# A nanobody against the ribonuclease P protein

The target is the protein component of ribonuclease P from Gammaproteobacteria.

Target sequence: MQDTRLNFSAAQRLKTPKQFQAVYQSKQWGGSAHFTYNVLATDIETAVLGVTVSKKVSKAAVHRNRIKRQMKEFYRLRQHQLTGAHVVITAKPSSLKATDEQRQASLTELWDKLMRWQRWQRKQQAKQPSSKSP

Starting nanobody, numbered sequentially rather than by an antibody scheme: QVQLVESGGGLVQPGGRLRLSCAASGWTELILLMQWYRQSPGTERELVAAILYDDGITDYGDSVKGRFTISRDNAKTTVYLEMNSLKPEDTATYYCSAFDPESTYWGRGTQVTVSS

The two are predicted to dock like this:
């Protein structure tokens, strides 16, 4: 049986300027050597990813697409760890000169920071009074 | 730091056209999203148009769809707003905004006045 939780379909990607704007306006962000994240907490359990690469990273589309593919594959394998969020991951110009291994390590560092943000976010939600408090 | 400078505003008759420009300078490598907003006295800022800089995907406010077009310069961080079939209700100060992962930037605005 195929595990559909590891699929990364078009429905799981941020597509519109409005979606990206909402994530950036959250002002929740972090960085690593070659990447940044921006993240918006949502009420919808399914996480959604946007992936961008600065045009200054490379003028040639093939180089940008290789880095985007590495970013998407990184997320696809870990997507179950993130819930209730829209996230944008951006490749910095330095990512072009990095090796695949250096980019992978930088993505891992970024992801660890994002997971720390998620734990902090869950604690803040638990502290806020609501009509459904236990 | 990023600075945004709008230009191209002015006085125009109903049915006319204008082209606005927004030039970004400074550390622009990570600018991912650029937008046009507008505001008339006594109203809230209204999104007019937006473009994702990497892919060129656009979006528009309902009141300007089909009349306004946002576009980008591939060589530098500059966006344009082509404004056609202008109406008196399009009169406003038009602001450019830009986003990178760390910050939101705003320009000073440029006035567009549509009147006979």
């Amino acid at each position: 049986m195929q595990d559909t939780r590891l699929n990364f379909s078009a429905a799981q990607r941020l597509k519109t300027p409005k979606q990206f704007q909402a994530v950036y306006q959250s002002k929740q962000w972090g960085g690593s050597a070659h990447f940044t994240y921006n993240v918006l907490a949502t009420d919808i359990e399914t996480a959604v990813l946007g992936v961008t690469v600065s045009k200054k990273v490379s003028k040639a589309a093939v180089h940008r697409n290789r880095i985007k593919r590495q970013m998407k594959e990184f997320y696809r394998l870990r997507q179950h760890q993130l819930t209730g969020a829209h996230v944008v991951i951006t490749a910095k110009p330095s990512s072009l000169k990095a090796t695949d291994e250096q980019r992978q390590a930088s993505l891992t560092e970024l992801w660890d920071k994002l997971m720390r943000w998620q734990r902090w976010q869950r604690k803040q939600q638990a502290k806020q009074p609501s009509s459904k408090s236990p | 730091q990023v600075q945004l400078v709008e230009s191209g505003g002015g006085l125009v008759q109903p049915g006319g056209r204008l082209r606005l420009s927004c030039a970004a300078s400074g550390w622009t490598e990570l600018i991912l999203l650029m937008q046009w907003y507008r505001q008339s006295p006594g109203t809230e800022r209204e999104l007019v148009a937006a473009i994702l800089y990497d892919d060129g995907i656009t979006d528009y406010g309902d009141s300007v769809k089909g009349r306004f077009t946002i576009s980008r310069d591939n060589a530098k961080t500059t966006v344009y707003l082509e404004m056609n079939s202008l109406k008196p209700e399009d009169t406003a100060t038009y602001y450019c905004s830009a986003f990178d992962p760390e910050s939101t930037y705003w320009g000073r605005g440029t006035q567009v006045t549509v009147s006979s």

All the structures and binding outcomes here are computed, and none has been measured.

## The loops around target Tyr24

The way I see it, changing binder leucine 32 to asparagine and proline 101 to serine is a large predicted gain for binding. In CDR1, Leu32 lies against target Tyr24 and Thr90, whereas Asn32 hydrogen-bonds to that tyrosine and touches target Thr52. In CDR3, Ser101 keeps the proline's contact with target Thr36 and its backbone hydrogen bond to target Asn38, and adds a hydrogen bond to Thr36. Binder Asp54 also picks up target Thr52. Polar side chains seem to suit this hydroxyl-rich patch, though I cannot divide the credit between them. This mutant becomes the reference, the best design so far and the one on which further changes are made.

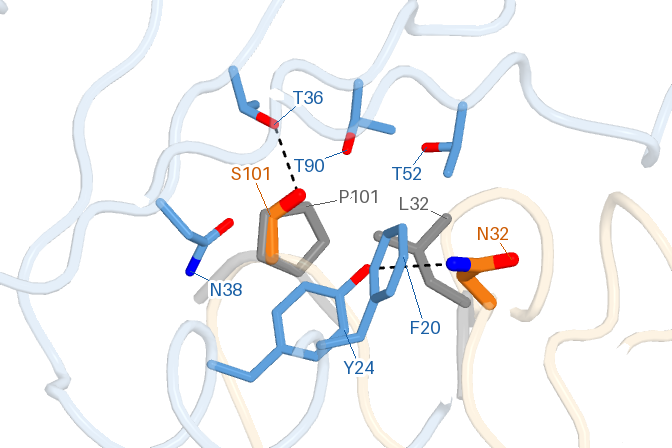
Leucine 32 to asparagine and proline 101 to serine, with old side chains gray, new ones orange and target residues, including Tyr24, Thr36, Asn38 and Thr52, blue. In every panel, a dashed line is a polar contact in that particular model; the text goes by what most predictions agree on, which may be fewer bonds.

The binder with leucine 52 to isoleucine and phenylalanine 99 to tryptophan is predicted to underperform the reference by a wide margin. Position 52, in CDR2, still rests on target Pro17 and Phe20, and position 99, in CDR3, still covers target Gln21, Tyr24 and Gln25. With the same partners on both sides, the contacts do not explain the loss. Earlier branching or a larger ring may fit this helix less well.

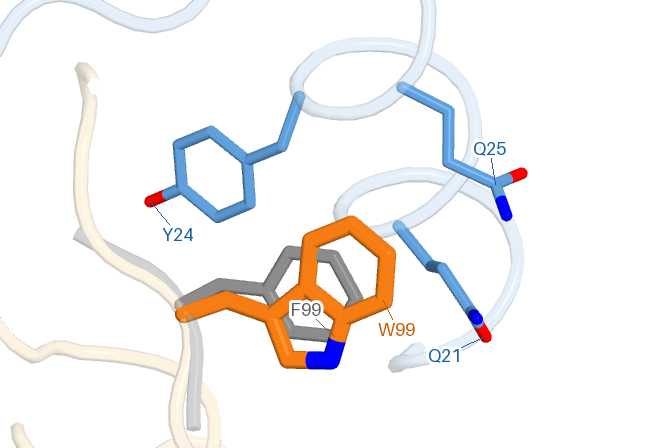
Phenylalanine 99 to tryptophan beside target Gln21, Tyr24 and Gln25.

Pairing leucine 52 to isoleucine with phenylalanine 99 to histidine gives a much weaker predicted hit than the reference. The complex cannot be modelled reliably, so I cannot say what becomes of the helix contacts. Histidine offers less nonpolar surface than phenylalanine, but Ile52 is common to this mutant and the last and could account for both. Leu52 and Phe99 stay.

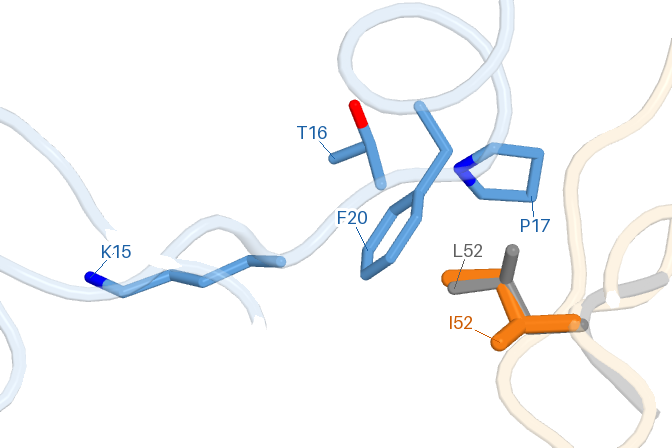
Leucine 52 to isoleucine with target Lys15, Thr16, Pro17 and Phe20.

As far as predicted binding goes, asparagine 32 to tyrosine is severely detrimental. Asn32 bonds to target Tyr24 while tucked against target Thr52, and the mutant has no trustworthy placement to compare with that. My inference is that an aromatic ring is too large for the space.

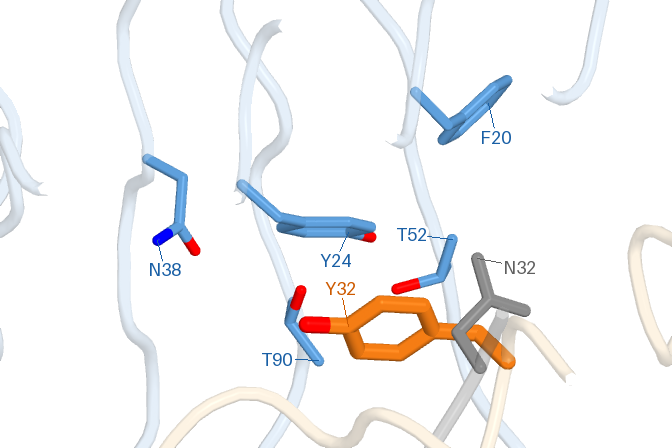
Asparagine 32 to tyrosine among target Phe20, Tyr24, Asn38, Thr52 and Thr90.

Once asparagine 32 goes to histidine and alanine 50 to leucine, the binder is expected to hold the target far more loosely. In the reference, Ala50 of CDR2 sits against target Pro17, and Asn32 has its bond to target Tyr24. Both replacements add bulk, so crowding is plausible at either site, but the geometry is too uncertain to tell. Neither is kept.

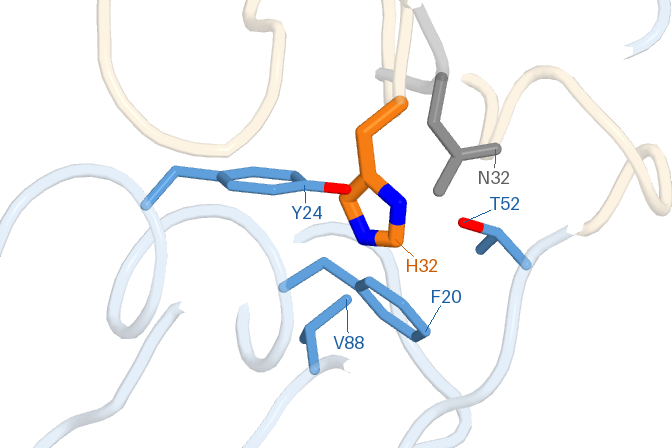
Asparagine 32 to histidine, laid onto the earlier design's pose, with target Phe20, Tyr24, Thr52 and Val88.

## CDR3 at target Trp29

Glutamate 102 to arginine: predicted binding improves over the reference. Both versions of this CDR3 residue lean on target Trp29. Arginine's flat, positive guanidinium group generally suits an indole ring better than a carboxylate does, so a cation–π interaction is a reasonable reading, although the model shows only packing. Arg102 joins Asn32 and Ser101 in the reference.

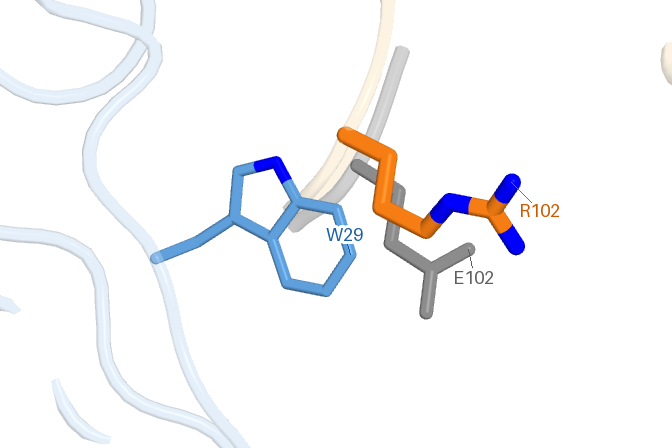
Glutamate 102 to arginine beside target Trp29.

## CDR1 and CDR2 across the target's strands and helices

I read leucine 30 to tyrosine with alanine 50 to valine as a large loss for predicted binding. Leu30 of CDR1 meets target Lys92 in the reference, and Ala50 meets target Pro17. The mutant yields no dependable complex. Enlarging Ala50 has again accompanied a large loss, but again alongside another change, so either position could be responsible.

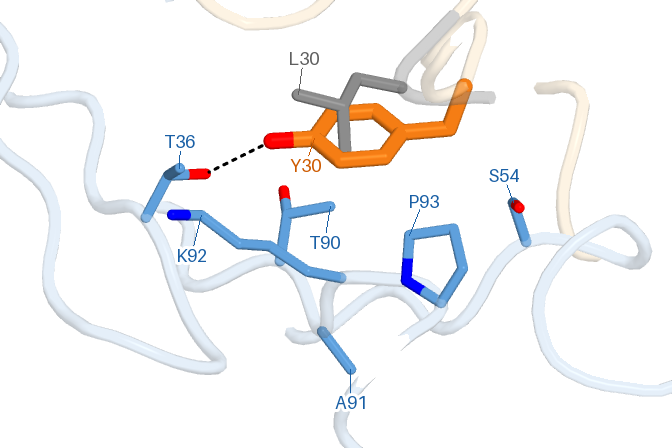
Leucine 30 to tyrosine near target Thr90, Ala91, Lys92 and Pro93.

The binder with asparagine 32 to leucine and isoleucine 57 to arginine falls far short of the reference in predicted binding. Leu32 returns to its packing against target Tyr24 and Thr90, giving up the hydrogen bond. In CDR2, Ile57 only grazes target Lys15 and Pro17, while Arg57 bonds to the backbone of target Leu14 and Lys15 and lies against Lys15 and Phe20.

Other contacts shift too. Target Pro93 passes from binder Glu29 to Leu30, target Lys55 trades a hydrogen bond with binder Asn74 for packing with binder Tyr53, and binder Leu33 leaves target Pro17. Losing Asn32 is my main suspect, though the arginine may contribute. Both changes are dropped.

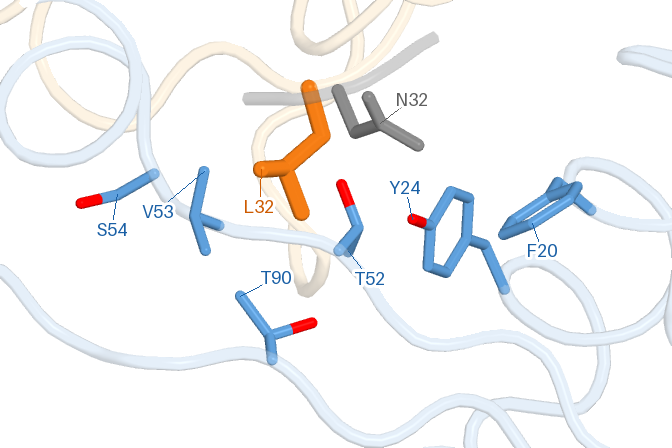
Asparagine 32 to leucine with target Phe20, Tyr24, Thr52 and Thr90.

Asparagine 32 to aspartate makes a far weaker predicted hit than the reference. No credible arrangement emerges to replace the one against target Tyr24 and Thr52. Aspartate is nearly the same size as asparagine, so bulk cannot be the whole story here. The site probably wants a compact, neutral group that can donate a hydrogen bond, which would also fit the results with leucine, tyrosine and histidine.

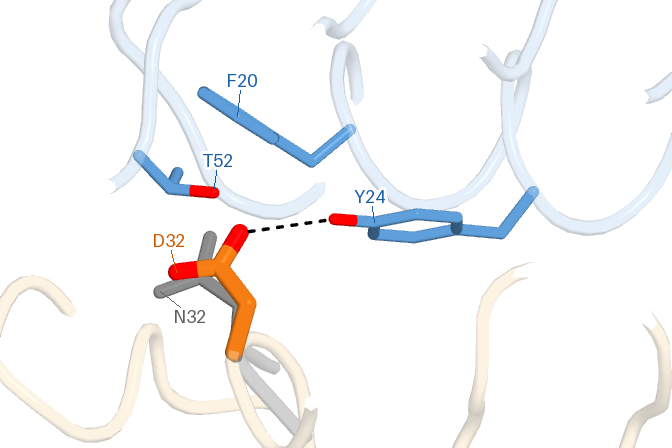
Asparagine 32 to aspartate beside target Phe20, Tyr24 and Thr52.

For binding the target, leucine 30 to proline is predicted to be detrimental. Position 30 moves from target Lys92 to Pro93, and neighbouring binder Glu29 loses both its backbone hydrogen bond to target Ser54 and its packing against target Lys56 and Pro93. New contacts from binder Trp27 to target Lys56 and binder Asn32 to target Tyr24 apparently do not compensate. Proline's restricted backbone probably reshapes CDR1, and Leu30 stays.

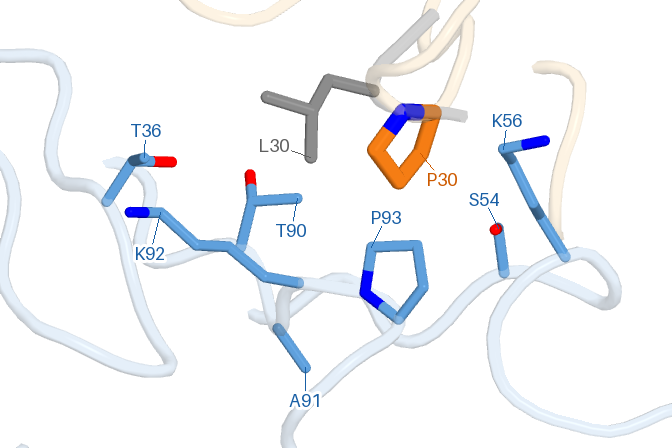
Leucine 30 to proline with target Ser54, Lys56, Lys92 and Pro93.

Once leucine 33 is changed to valine, the binder is modelled as binding much more loosely. Leu33, in CDR1, spans Pro17, Gln21 and Tyr24 on successive turns of a target helix. The mutant's position on the target is unresolved, but valine may simply be too short to cover that face.

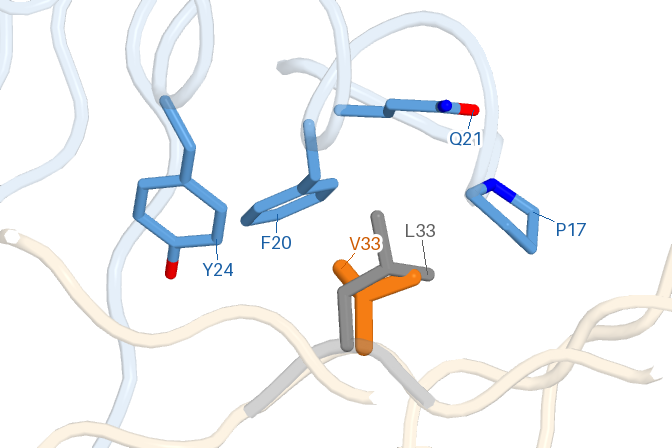
Leucine 33 to valine facing target Pro17, Phe20, Gln21 and Tyr24.

Aspartate 54 to glutamate with isoleucine 57 to arginine: computed binding deteriorates relative to the reference. In CDR2, Glu54 preserves the salt bridge to target Lys68, the hydrogen bond to the backbone of target Val53 and the contact with target Thr52, but no longer packs against Val53. Arg57 again reaches the backbone of target Leu14 and Lys15, where isoleucine makes little contact.

The longer acid may fit less snugly, or the arginine may cost more to desolvate and immobilize than its bonds repay. Both mutants carrying Arg57 fare worse despite its added bonds, though neither tests it alone. The reference stands.

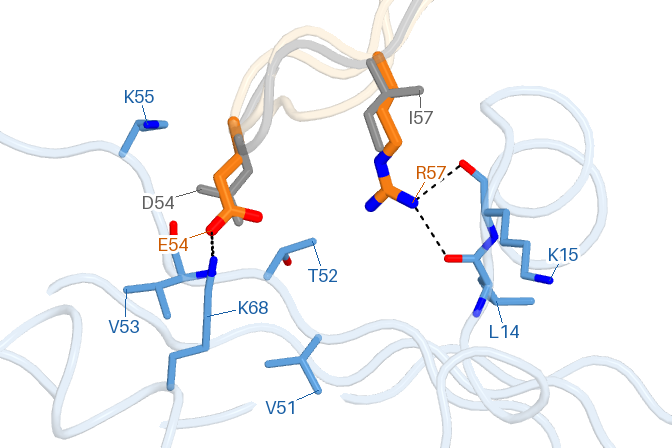
Aspartate 54 to glutamate and isoleucine 57 to arginine with target Leu14, Lys15, Thr52, Val53 and Lys68.

To my eye, leucine 33 to methionine is a heavy predicted loss for binding. The model is too unsure of the complex to show whether any packing against target Pro17, Gln21 and Tyr24 survives. Methionine is hydrophobic and has the reach that valine lacks, so the two results together suggest that leucine's particular branched shape matters.

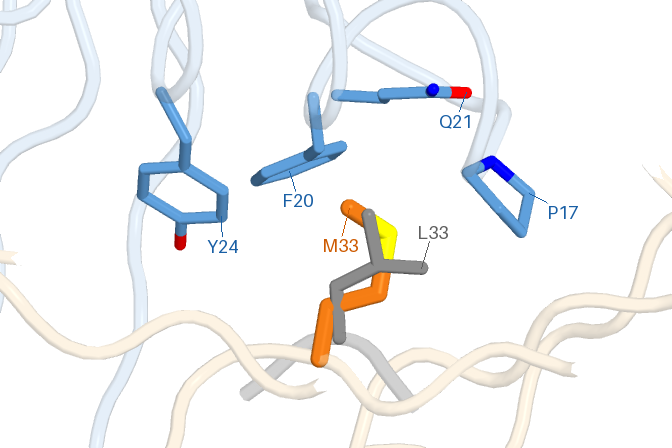
Leucine 33 to methionine facing target Pro17, Phe20, Gln21 and Tyr24.

## CDR2, and CDR3 near target Asn38

The binder with tyrosine 53 to methionine and serine 101 to proline is predicted to outbind the reference. Neither residue at position 53, in CDR2, touches the target consistently. In the current reference, Ser101 retains only its backbone hydrogen bond to target Asn38. Pro101 keeps that bond and adds packing against target Thr90, while binder Asn74 loses its hydrogen bond to target Lys55.

Proline may help by packing or by stiffening CDR3, but an indirect effect of Met53 is also possible. Since Pro101 is the starting residue, the result hints that the first mutant owes its gain mainly to Asn32. Met53 and Pro101 both enter the reference.

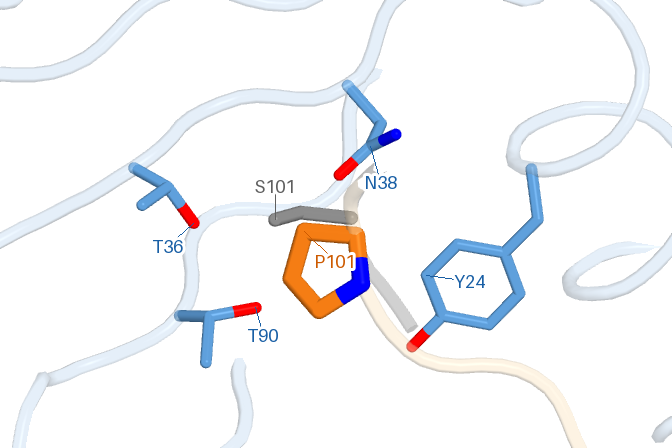
Serine 101 to proline with target Tyr24, Thr36, Asn38 and Thr90.

## CDR1 near target Pro93

Leucine 30 to aspartate gives a weaker predicted hit than the reference. Leu30 now only brushes target Ser54 and the stretch from Thr90 to Pro93, and Asp30 skims just Ala91 to Pro93. Such faint contacts explain little. Leucine may support the loop's shape, or a charge here may be costly to shield from water.

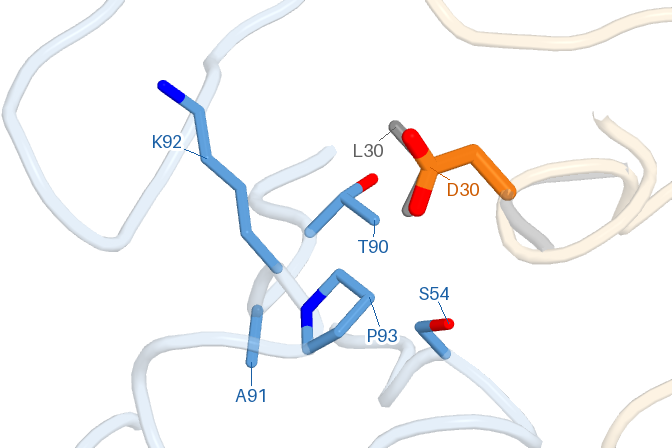
Leucine 30 to aspartate near target Ser54, Thr90, Ala91, Lys92 and Pro93.

As far as modelled binding goes, glutamate 29 to leucine with leucine 52 to methionine is detrimental. Leu29 keeps the backbone hydrogen bond to target Ser54 and the packing against target Lys56 and Pro93. Met52 stays on target Pro17 and Phe20, and binder Thr77 gains a hydrogen bond to target Lys56. These contacts do not account for the loss. Removing a negative charge near a lysine could matter, as could a more flexible side chain at 52. Neither change is kept.

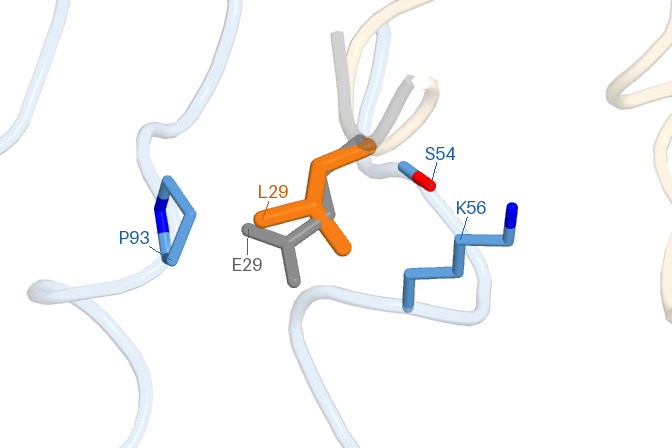
Glutamate 29 to leucine beside target Ser54, Lys56 and Pro93.

## The whole interface

The best design of the series carries leucine 32 to asparagine, tyrosine 53 to methionine and glutamate 102 to arginine, with position 101 back at proline. Its predicted binding is far better than the starting nanobody's, and its interface is modelled with confidence.

Final sequence: QVQLVESGGGLVQPGGRLRLSCAASGWTELINLMQWYRQSPGTERELVAAILMDDGITDYGDSVKGRFTISRDNAKTTVYLEMNSLKPEDTATYYCSAFDPRSTYWGRGTQVTVSS

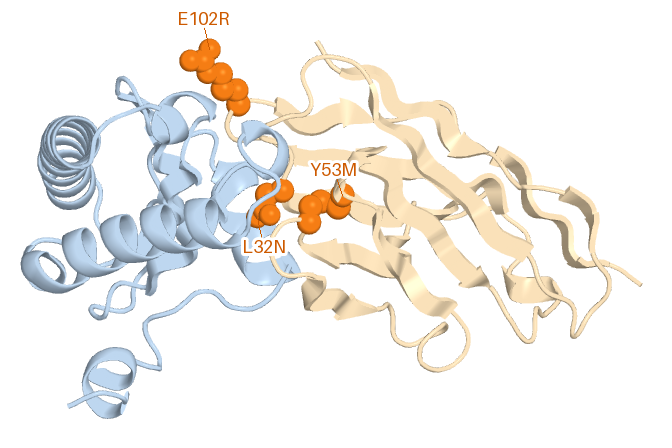
The final complex, with the target pale blue, the binder pale orange and side chains that differ from the start as orange spheres.

The predictions favor closely fitted nonpolar side chains along the target helix from Pro17 to Gln25, supplied by binder Leu33, Ala50, Leu52 and Phe99. The evidence is clearest for Leu33, since the others are changed only in pairs. Binder framework residues Gln35 and Tyr37 hydrogen-bond to target Gln21, and binder Asp59 touches target Pro17, though none of these is varied.

Beside that helix, the predictions favor a small neutral amide at binder position 32, bonded to target Tyr24. They also favor arginine over glutamate at binder position 102, against target Trp29. The best design keeps a short acid at binder position 54 for target Lys68 and the Val53 backbone, along with backbone hydrogen bonds from binder Glu29 to target Ser54 and from binder Pro101 to target Asn38.

On the binder, the predictions argue against a ring or a negative charge at 32, valine or methionine at 33, and proline or aspartate at 30. More tentatively, they disfavor extra bulk at 50, arginine at 57 and replacements for Leu52 or Phe99. On this target, even conservative changes can carry a large predicted cost, and added contacts alone do not make a better design.